The binder covered a patch of strands and loops on its target, a bacterial OB-fold domain-containing protein. This surface combined aliphatic side chains with histidines, a lysine and the aromatic end of the chain.

Target sequence: MPAEDSAEKPLIQLREILSQTAEKGDATISGVVIKRISPGNYLIHDGTGTLEVDIPHHKLPPGGLLPHTPIRLQGVIQHDGNESLEIDVDTIHWSF

Starting binder, a 90-residue minibinder: SEESEAKAKAEVEKLIKDMEKALNEDKIDKDVGINFIAQMHEILKKNIKMYKLLREKLEKLKEKADSEKKREFLRKMIKAAEAMFIDLQQ

This is the structural model for those sequences.
Amino acid sequence: MPAEDSAEKPLIQLREILSQTAEKGDATISGVVIKRISPGNYLIHDGTGTLEVDIPHHKLPPGGLLPHTPIRLQGVIQHDGNESLEIDVDTIHWSF
Amino acid sequence: SEESEAKAKAEVEKLIKDMEKALNEDKIDKDVGINFIAQMHEILKKNIKMYKLLREKLEKLKEKADSEKKREFLRKMIKAAEAMFIDLQQ
């Protein structure tokens, strides 16, 4: 499956965000949902770390995210106002 | 208990056979994946020790897979099982 002109944002490991070493800008994360912590807030795991991520309801796939499902999310790594890095999610899909 | 463990092992074996059938019939898709994940979760909630057996069986299915699509699907199921194991240990 090729050739996609889909957003080819660089693949980033969660460890890079957690350790504050990721470059700001476009990013892709490939991982799994562990669980929903609260409305709009999800715990994501990719093998290098675990991160809480805000995902507004309108960006969720139909039916929402199920625990332990593989996902691919894309967004922008930026500062959250306290100089900590976060990812601002643009899109998220189940990635079976 | 020994009876509870034997039942859990039988559930793992049935689940793996169902996945093998889906793979052999080339019928893997999102719905198959979601259902498989839900069933793994039910088994592991009742007996977390089954994680090792479940992972071993999935790795063997992946080794036997005859296409990259099937191998990638199974890698995702293995990662889902790993996430369940991490979640349930907390």
């Amino acid at each position: 499956m090729p050739a996609e002109d889909s957003a080819e944002k660089p693949l980033i490991q969660l460890r890079e965000i957690l350790s504050q070493t990721a470059e700001k800008g476009d990013a892709t994360i490939s991982g799994v949902v562990i669980k929903r912590i609260s409305p709009g807030n999800y715990l994501i795991h990719d093998g290098t770390g675990t991160l809480e991520v805000d995902i507004p309801h309108h960006k969720l796939p139909p039916g929402g995210l199920l625990p332990h499902t593989p996902i691919r999310l894309q967004g922008v790594i930026q500062h959250d106002g306290n100089e900590s890095l976060e990812i601002d999610v643009d899109t998220i899909h189940w990635s079976f | 208990s020994e009876e509870s463990e034997a039942k859990a092992k039988a559930e793992v074996e049935k689940l793996i056979k169902d996945m093998e059938k889906a793979l052999n019939e080339d019928k893997i898709d999102k719905d198959v994946g979601i259902n498989f994940i839900a069933q793994m979760h039910e088994i592991l909630k009742k007996n977390i020790k089954m994680y090792k057996l479940l992972r071993e069986k999935l790795e063997k299915l992946k080794e036997k897979a005859d296409s990259e699509k099937k191998r990638e699907f199974l890698r995702k199921m293995i990662k889902a099982a790993e996430a369940m194991f991490i979640d349930l240990q907390q």

At the start, binder helix 2 lay against the target's Trp94, Phe96 and His68, while helix 4 ran from target Phe96 across Val32 to His45 and Lys35. All structures and binding outcomes described here came from a predictive model, and none was measured. Each mutant was compared with its parent, the best design up to that point.

## Mutant 1: position 30

Alanine in place of Lys30 lowered predicted affinity. The lysine, on helix 2, had rested against target Trp94 and Phe96, and a methyl group was probably too short to reach those rings.

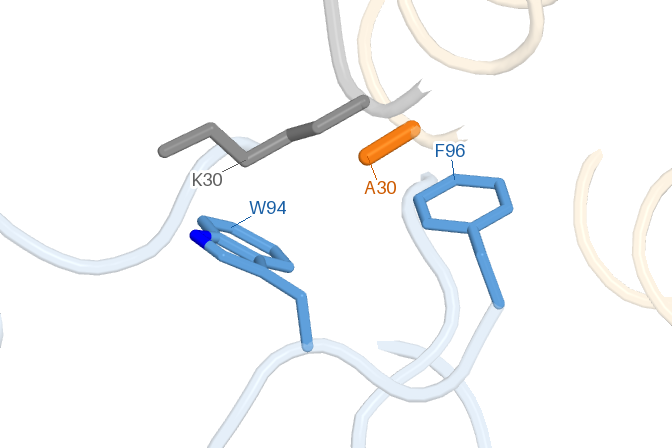
Alanine (orange) in place of Lys30 (gray), with target Trp94 and Phe96 in blue. The close-ups each come from a single predicted structure, whose polar contacts are dashed; only those that persist from model to model count as bonds in the text.

## Mutant 2: position 80

With lysine in place of Ala80, the model judged binding less likely. The alanine, on helix 4, had only grazed target Val32 and His68, but the gap may have been unsuited to a long, charged side chain.

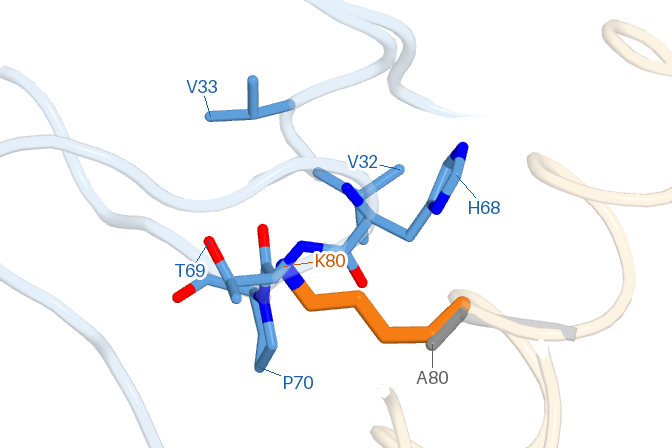
Lysine in place of Ala80, overlaid on the parent's pose near target Val32, His68 and Pro70.

## Mutant 3: positions 82, 86 and 87

Alanine in place of Glu82, phenylalanine in place of Ile86 and proline in place of Asp87 together reduced predicted affinity. Asp87 had formed a salt bridge with target Lys35 and a hydrogen bond to His68, while the other two lay by target His45. Proline can make neither bond and disrupts helices, though its effect was not isolated.

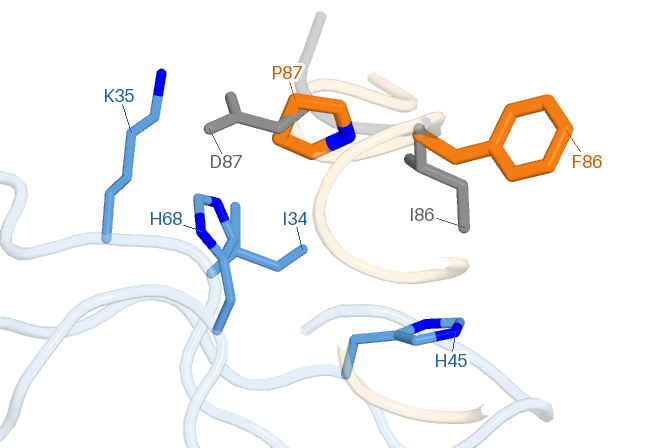
Proline in place of Asp87 and phenylalanine in place of Ile86, on the parent's pose by target Lys35, His45 and His68.

## Mutant 4: position 83

Glutamine in place of Ala83 made the design less likely to bind, by the model. The alanine had sat directly against target Val32, where a larger, polar group plausibly lacked room.

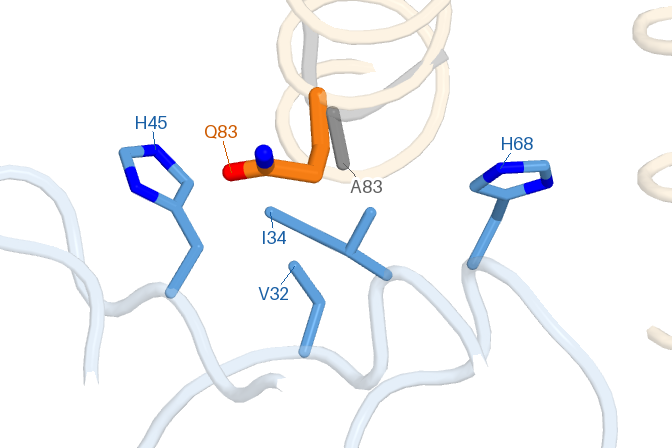
Glutamine in place of Ala83, on the parent's pose beside target Val32 and Ile34.

## Mutant 5: position 37

Methionine in place of Ile37 gave lower predicted affinity. The isoleucine had contacted target His68, Thr69 and Phe96. Both side chains are hydrophobic, so the compact, branched shape may have mattered.

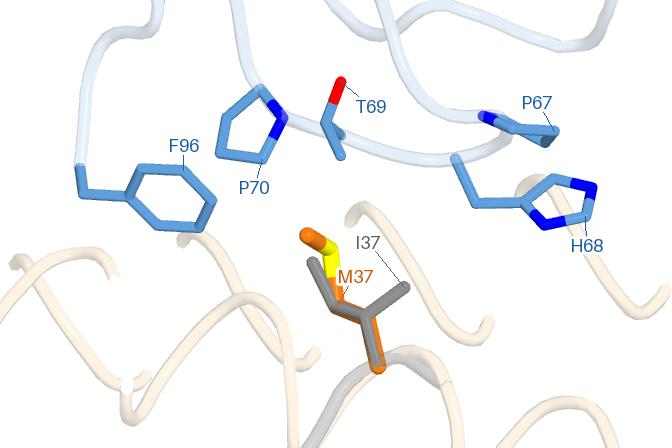
Methionine in place of Ile37, on the parent's pose near target His68, Thr69 and Phe96.

## Mutant 6: positions 37, 80 and 87

A mutant with glutamate in place of Ile37, glycine in place of Ala80 and glutamate in place of Asp87 was modelled as less likely to bind. A charge beside target Phe96, a more flexible helix or a longer partner for target Lys35 could each have contributed.

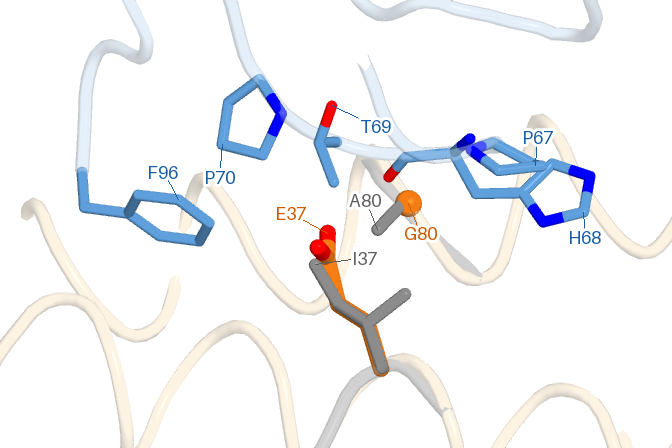
Glutamate in place of Ile37 and glycine in place of Ala80, on the parent's pose by target His68 and Phe96.

## Mutant 7: positions 37, 77 and 82

With valine in place of Ile37, aspartate in place of Met77 and glutamine in place of Glu82, predicted affinity fell. Ile37 and Met77 had both touched target Phe96, so thinner hydrophobic cover for that ring was one possible cause.

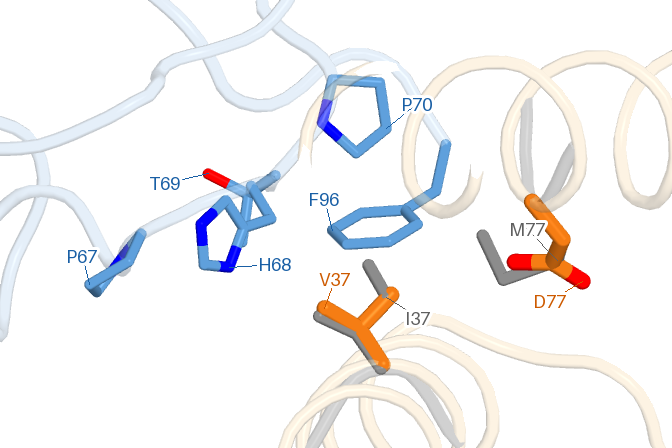
Valine in place of Ile37 and aspartate in place of Met77, on the parent's pose near target Pro70 and Phe96.

## Mutant 8: position 34

Alanine in place of the binder's Ile34 made binding less likely in the model. The isoleucine had nestled against target Leu66, Trp94 and Phe96, and shortening it presumably gave up much of that hydrophobic contact.

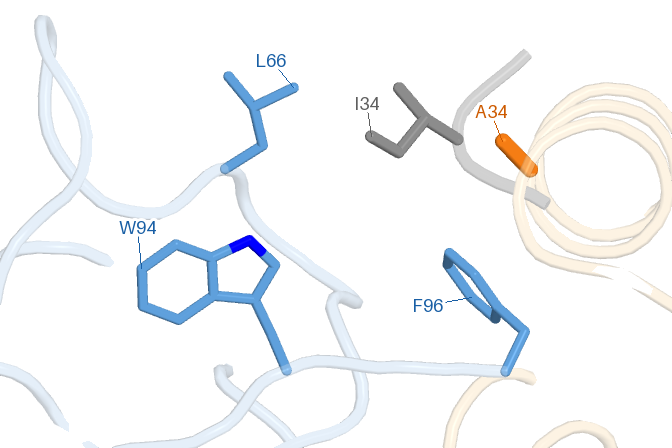
Alanine in place of binder Ile34, with target Leu66, Trp94 and Phe96.

## Mutant 9: position 76

Threonine in place of Lys76 weakened predicted affinity. The lysine had lain along target Pro70, Ser95 and Phe96, hydrogen bonding to Ser95 and to the backbone of both Ser95 and Phe96. Threonine probably could not span that distance.

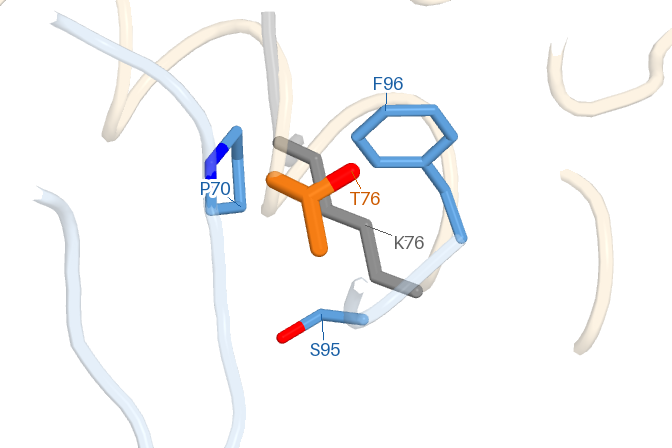
Threonine in place of Lys76, with target Pro70, Ser95 and Phe96.

## Mutant 10: position 41

Leucine in place of His41 left the design less likely to bind, according to the model. The histidine had leaned on target His68, which may have preferred a polar neighbour to a plain hydrocarbon.

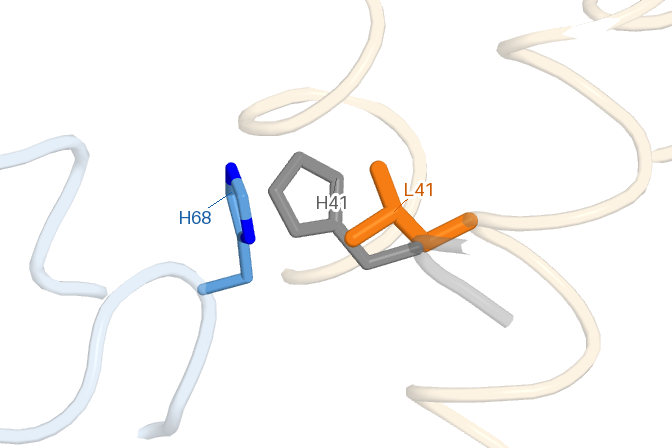
Leucine in place of His41, beside target His68.

## Mutant 11: position 87

With asparagine in place of Asp87, predicted affinity was lower. The aspartate had engaged the target's Ile34, Lys35 and His68. Asparagine keeps the size but removes the charge, which suggested that the salt bridge to Lys35 mattered.

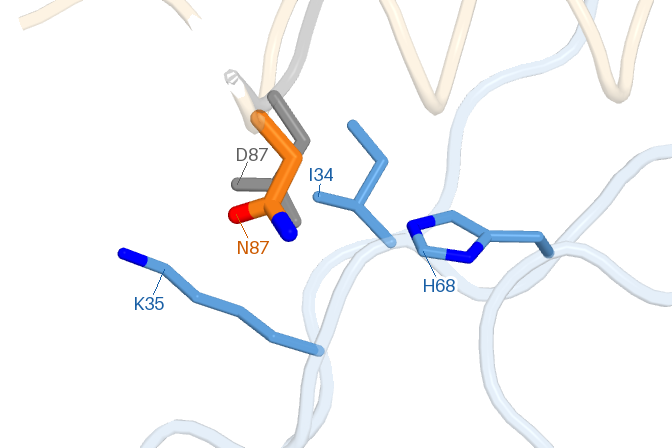
Asparagine in place of Asp87, with target Ile34, Lys35 and His68.

## Mutant 12: position 30

Phenylalanine in place of Lys30 reduced the modelled likelihood of binding. A ring might have seemed a natural partner for target Trp94 and Phe96, and the lysine's contacts did not explain the result.

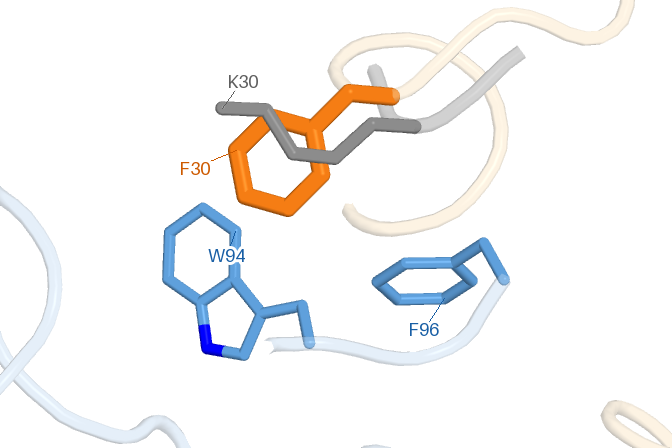
Phenylalanine in place of Lys30, on the parent's pose by target Trp94 and Phe96.

## Mutant 13: position 80

Arginine in place of Ala80 lowered predicted affinity. As with lysine, the space beside target Val32 and His68 seemed unable to accept so much length and charge.

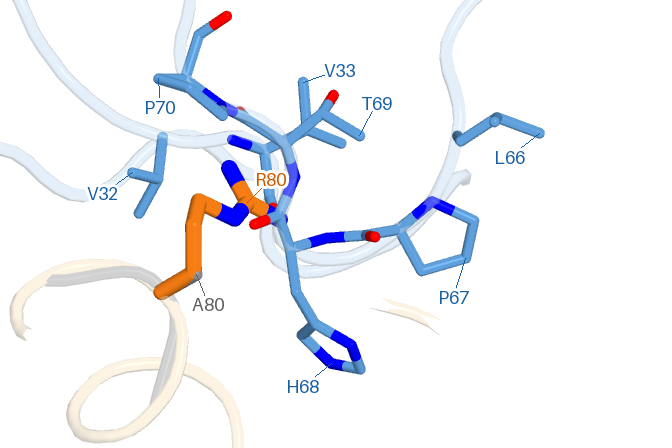
Arginine in place of Ala80, on the parent's pose near target Val32, His68 and Pro70.

## Mutant 14: positions 80, 84 and 86

Leucine in place of Ala80, phenylalanine in place of Met84 and methionine in place of Ile86 made binding less likely, by the model. Ala80 and Met84 had both bordered target His68, and Ile86 had met target His45. Crowding around His68 was possible, but no single replacement could be blamed.

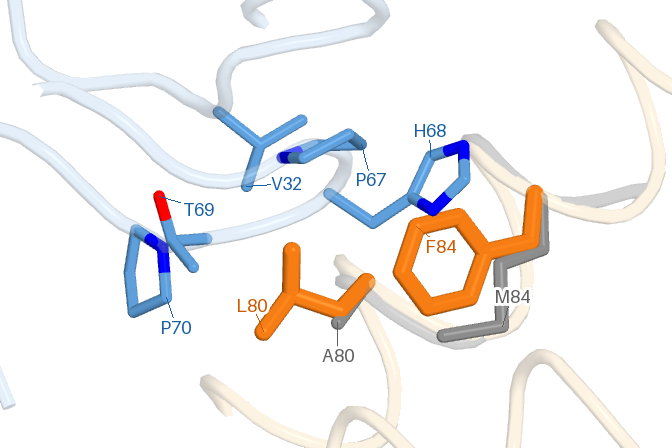
Phenylalanine in place of Met84 and leucine in place of Ala80, on the parent's pose by target Val32 and His68.

## Mutant 15: position 79

Glutamate in place of Lys79 left predicted affinity about the same, and the parent was kept. The lysine had touched target Val32, while the glutamate could not be placed reliably. Tolerance of the reversal hinted that positive charge was not essential here.

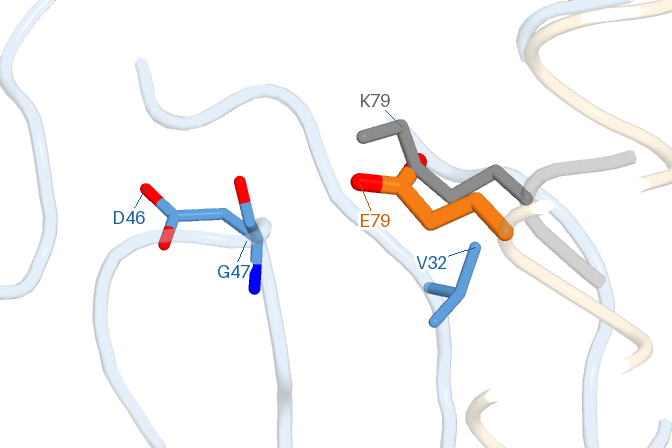
Glutamate in place of Lys79, with target Val32, Asp46 and Gly47.

## Mutant 16: positions 30, 34 and 77

With serine in place of Lys30, histidine in place of binder Ile34 and phenylalanine in place of Met77, predicted affinity dropped. All three original residues had contacted target Phe96, whose surroundings were probably disturbed. As with every preceding mutant, the model found no dependable pose, so the explanation rested on the parent's contacts.

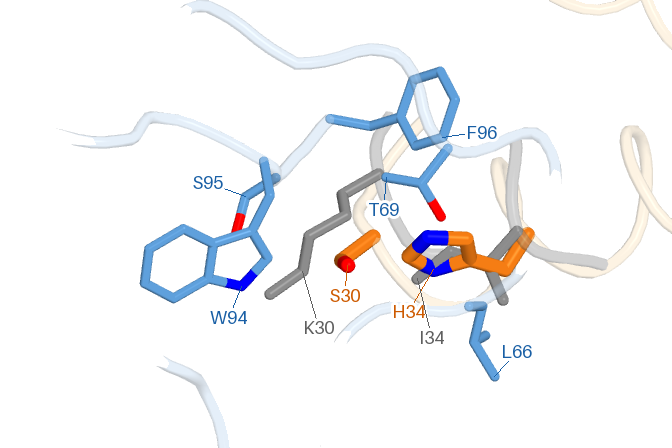
Histidine in place of binder Ile34 and serine in place of Lys30, with target Leu66, Trp94 and Phe96.

## Mutant 17: position 79

Arginine in place of Lys79 made the design far more likely to bind, by the model. It kept the contact with target Val32 and also reached Gly47. Elsewhere, binder Ala83 gained contact with target Ile34, and binder Lys76 lost its hydrogen bond to the target's Phe96 backbone. The longer reach may have helped, although these modest shifts did not fully explain so large a gain. This mutant became the parent.

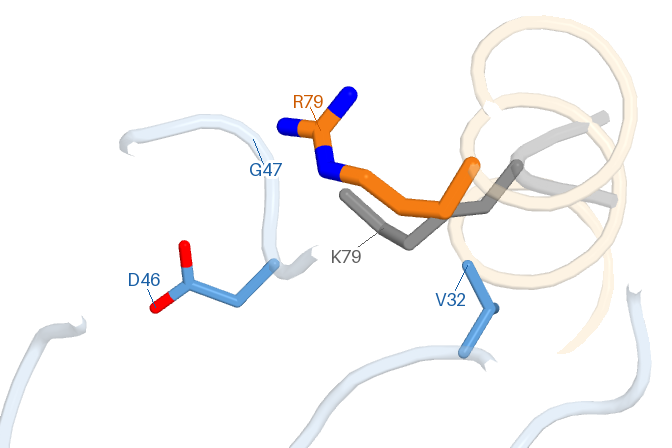
Arginine in place of Lys79, with target Val32, Asp46 and Gly47.

## Mutant 18: positions 30, 79 and 80

Glutamate in place of Lys30, leucine in place of Arg79 and valine in place of Ala80 raised predicted affinity, and all three were carried forward. Leu79 gave up target Gly47 but lay against Gly31, Val32, His45 and Asp46. Val80 settled onto target Val32, His68 and Pro70, while Glu30 kept target Phe96 and lost Trp94.

Nearby, binder Glu82 and Ala83 closed onto target His45 and Val32, respectively. Binder Lys76 regained its bond to the target's Phe96 backbone but left Pro70, and binder Ile37 drew away from target His68 and Thr69. Fuller hydrophobic packing around Val32 was a plausible reason for the gain, though no replacement was tested alone.

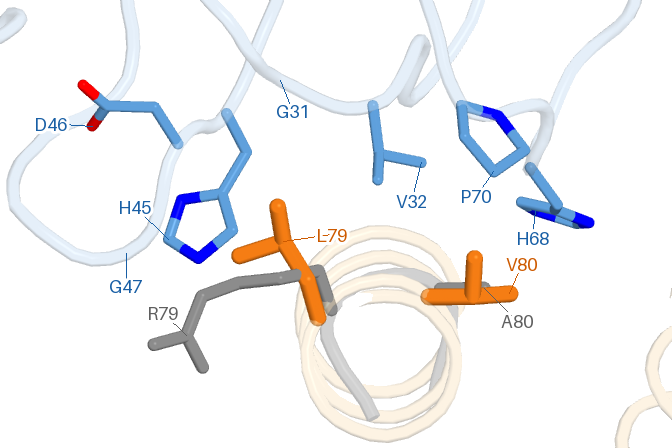
Leucine in place of Arg79 and valine in place of Ala80, with target Val32, His45, His68 and Pro70.

## Mutant 19: position 41

With arginine in place of His41, predicted affinity was higher, and the replacement was kept. The histidine had simply rested on target His68, whereas arginine also hydrogen bonded to it, and binder Asp87 now packed against it too. Given the earlier loss with leucine, a long hydrogen-bond donor appeared to suit this position.

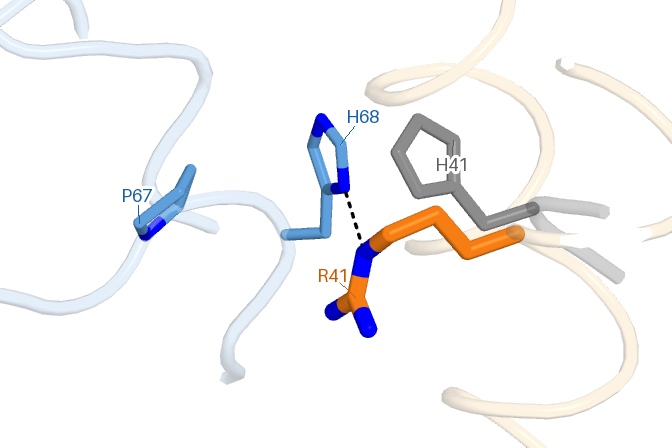
Arginine in place of His41, with target Pro67 and His68.

## What the predictions favored

Mutant 19 was the best design, carrying Glu30, Arg41, Leu79 and Val80. Its predicted affinity was far higher than that of the starting binder, and its interface was modelled with confidence.

Final sequence: SEESEAKAKAEVEKLIKDMEKALNEDKIDEDVGINFIAQMREILKKNIKMYKLLREKLEKLKEKADSEKKREFLRKMILVAEAMFIDLQQ

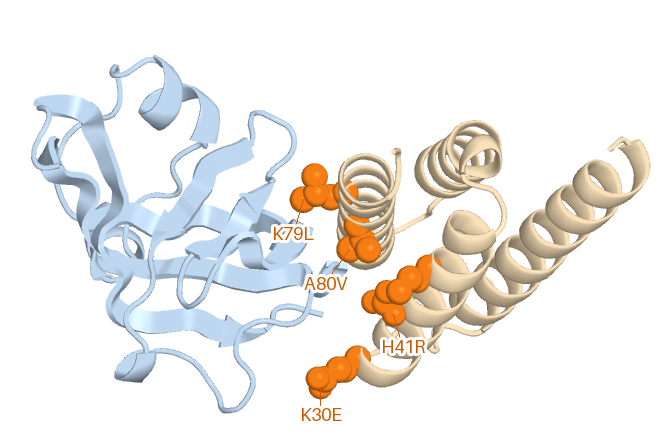
The final complex, with the target pale blue, the binder pale orange and the side chains that differ from the start as orange spheres.

On binder helix 4, the predictions favored nonpolar side chains of graded size around target Val32: leucine at 79 and valine at 80, which arrived together, and a small alanine at 83. Arginine also served well at 79. Polar anchors flanked this patch, with binder Lys76 reaching the target's Ser95 backbone and a negatively charged Asp87 meeting target Lys35 and His68. Binder Met84 touched target His68, while binder Glu82 and Ile86 covered target His45.

On helix 2, they favored isoleucines at 34 and 37 against target Phe96, and arginine at 41 to bond with target His68. Position 30 accepted lysine or, in combination, glutamate, but fared worse with alanine or phenylalanine. The things to avoid, by the model, were long, positively charged side chains at 80, glutamine at 83, methionine at 37, leucine at 41, shorter side chains at binder positions 34 and 76, and loss of the charge at 87.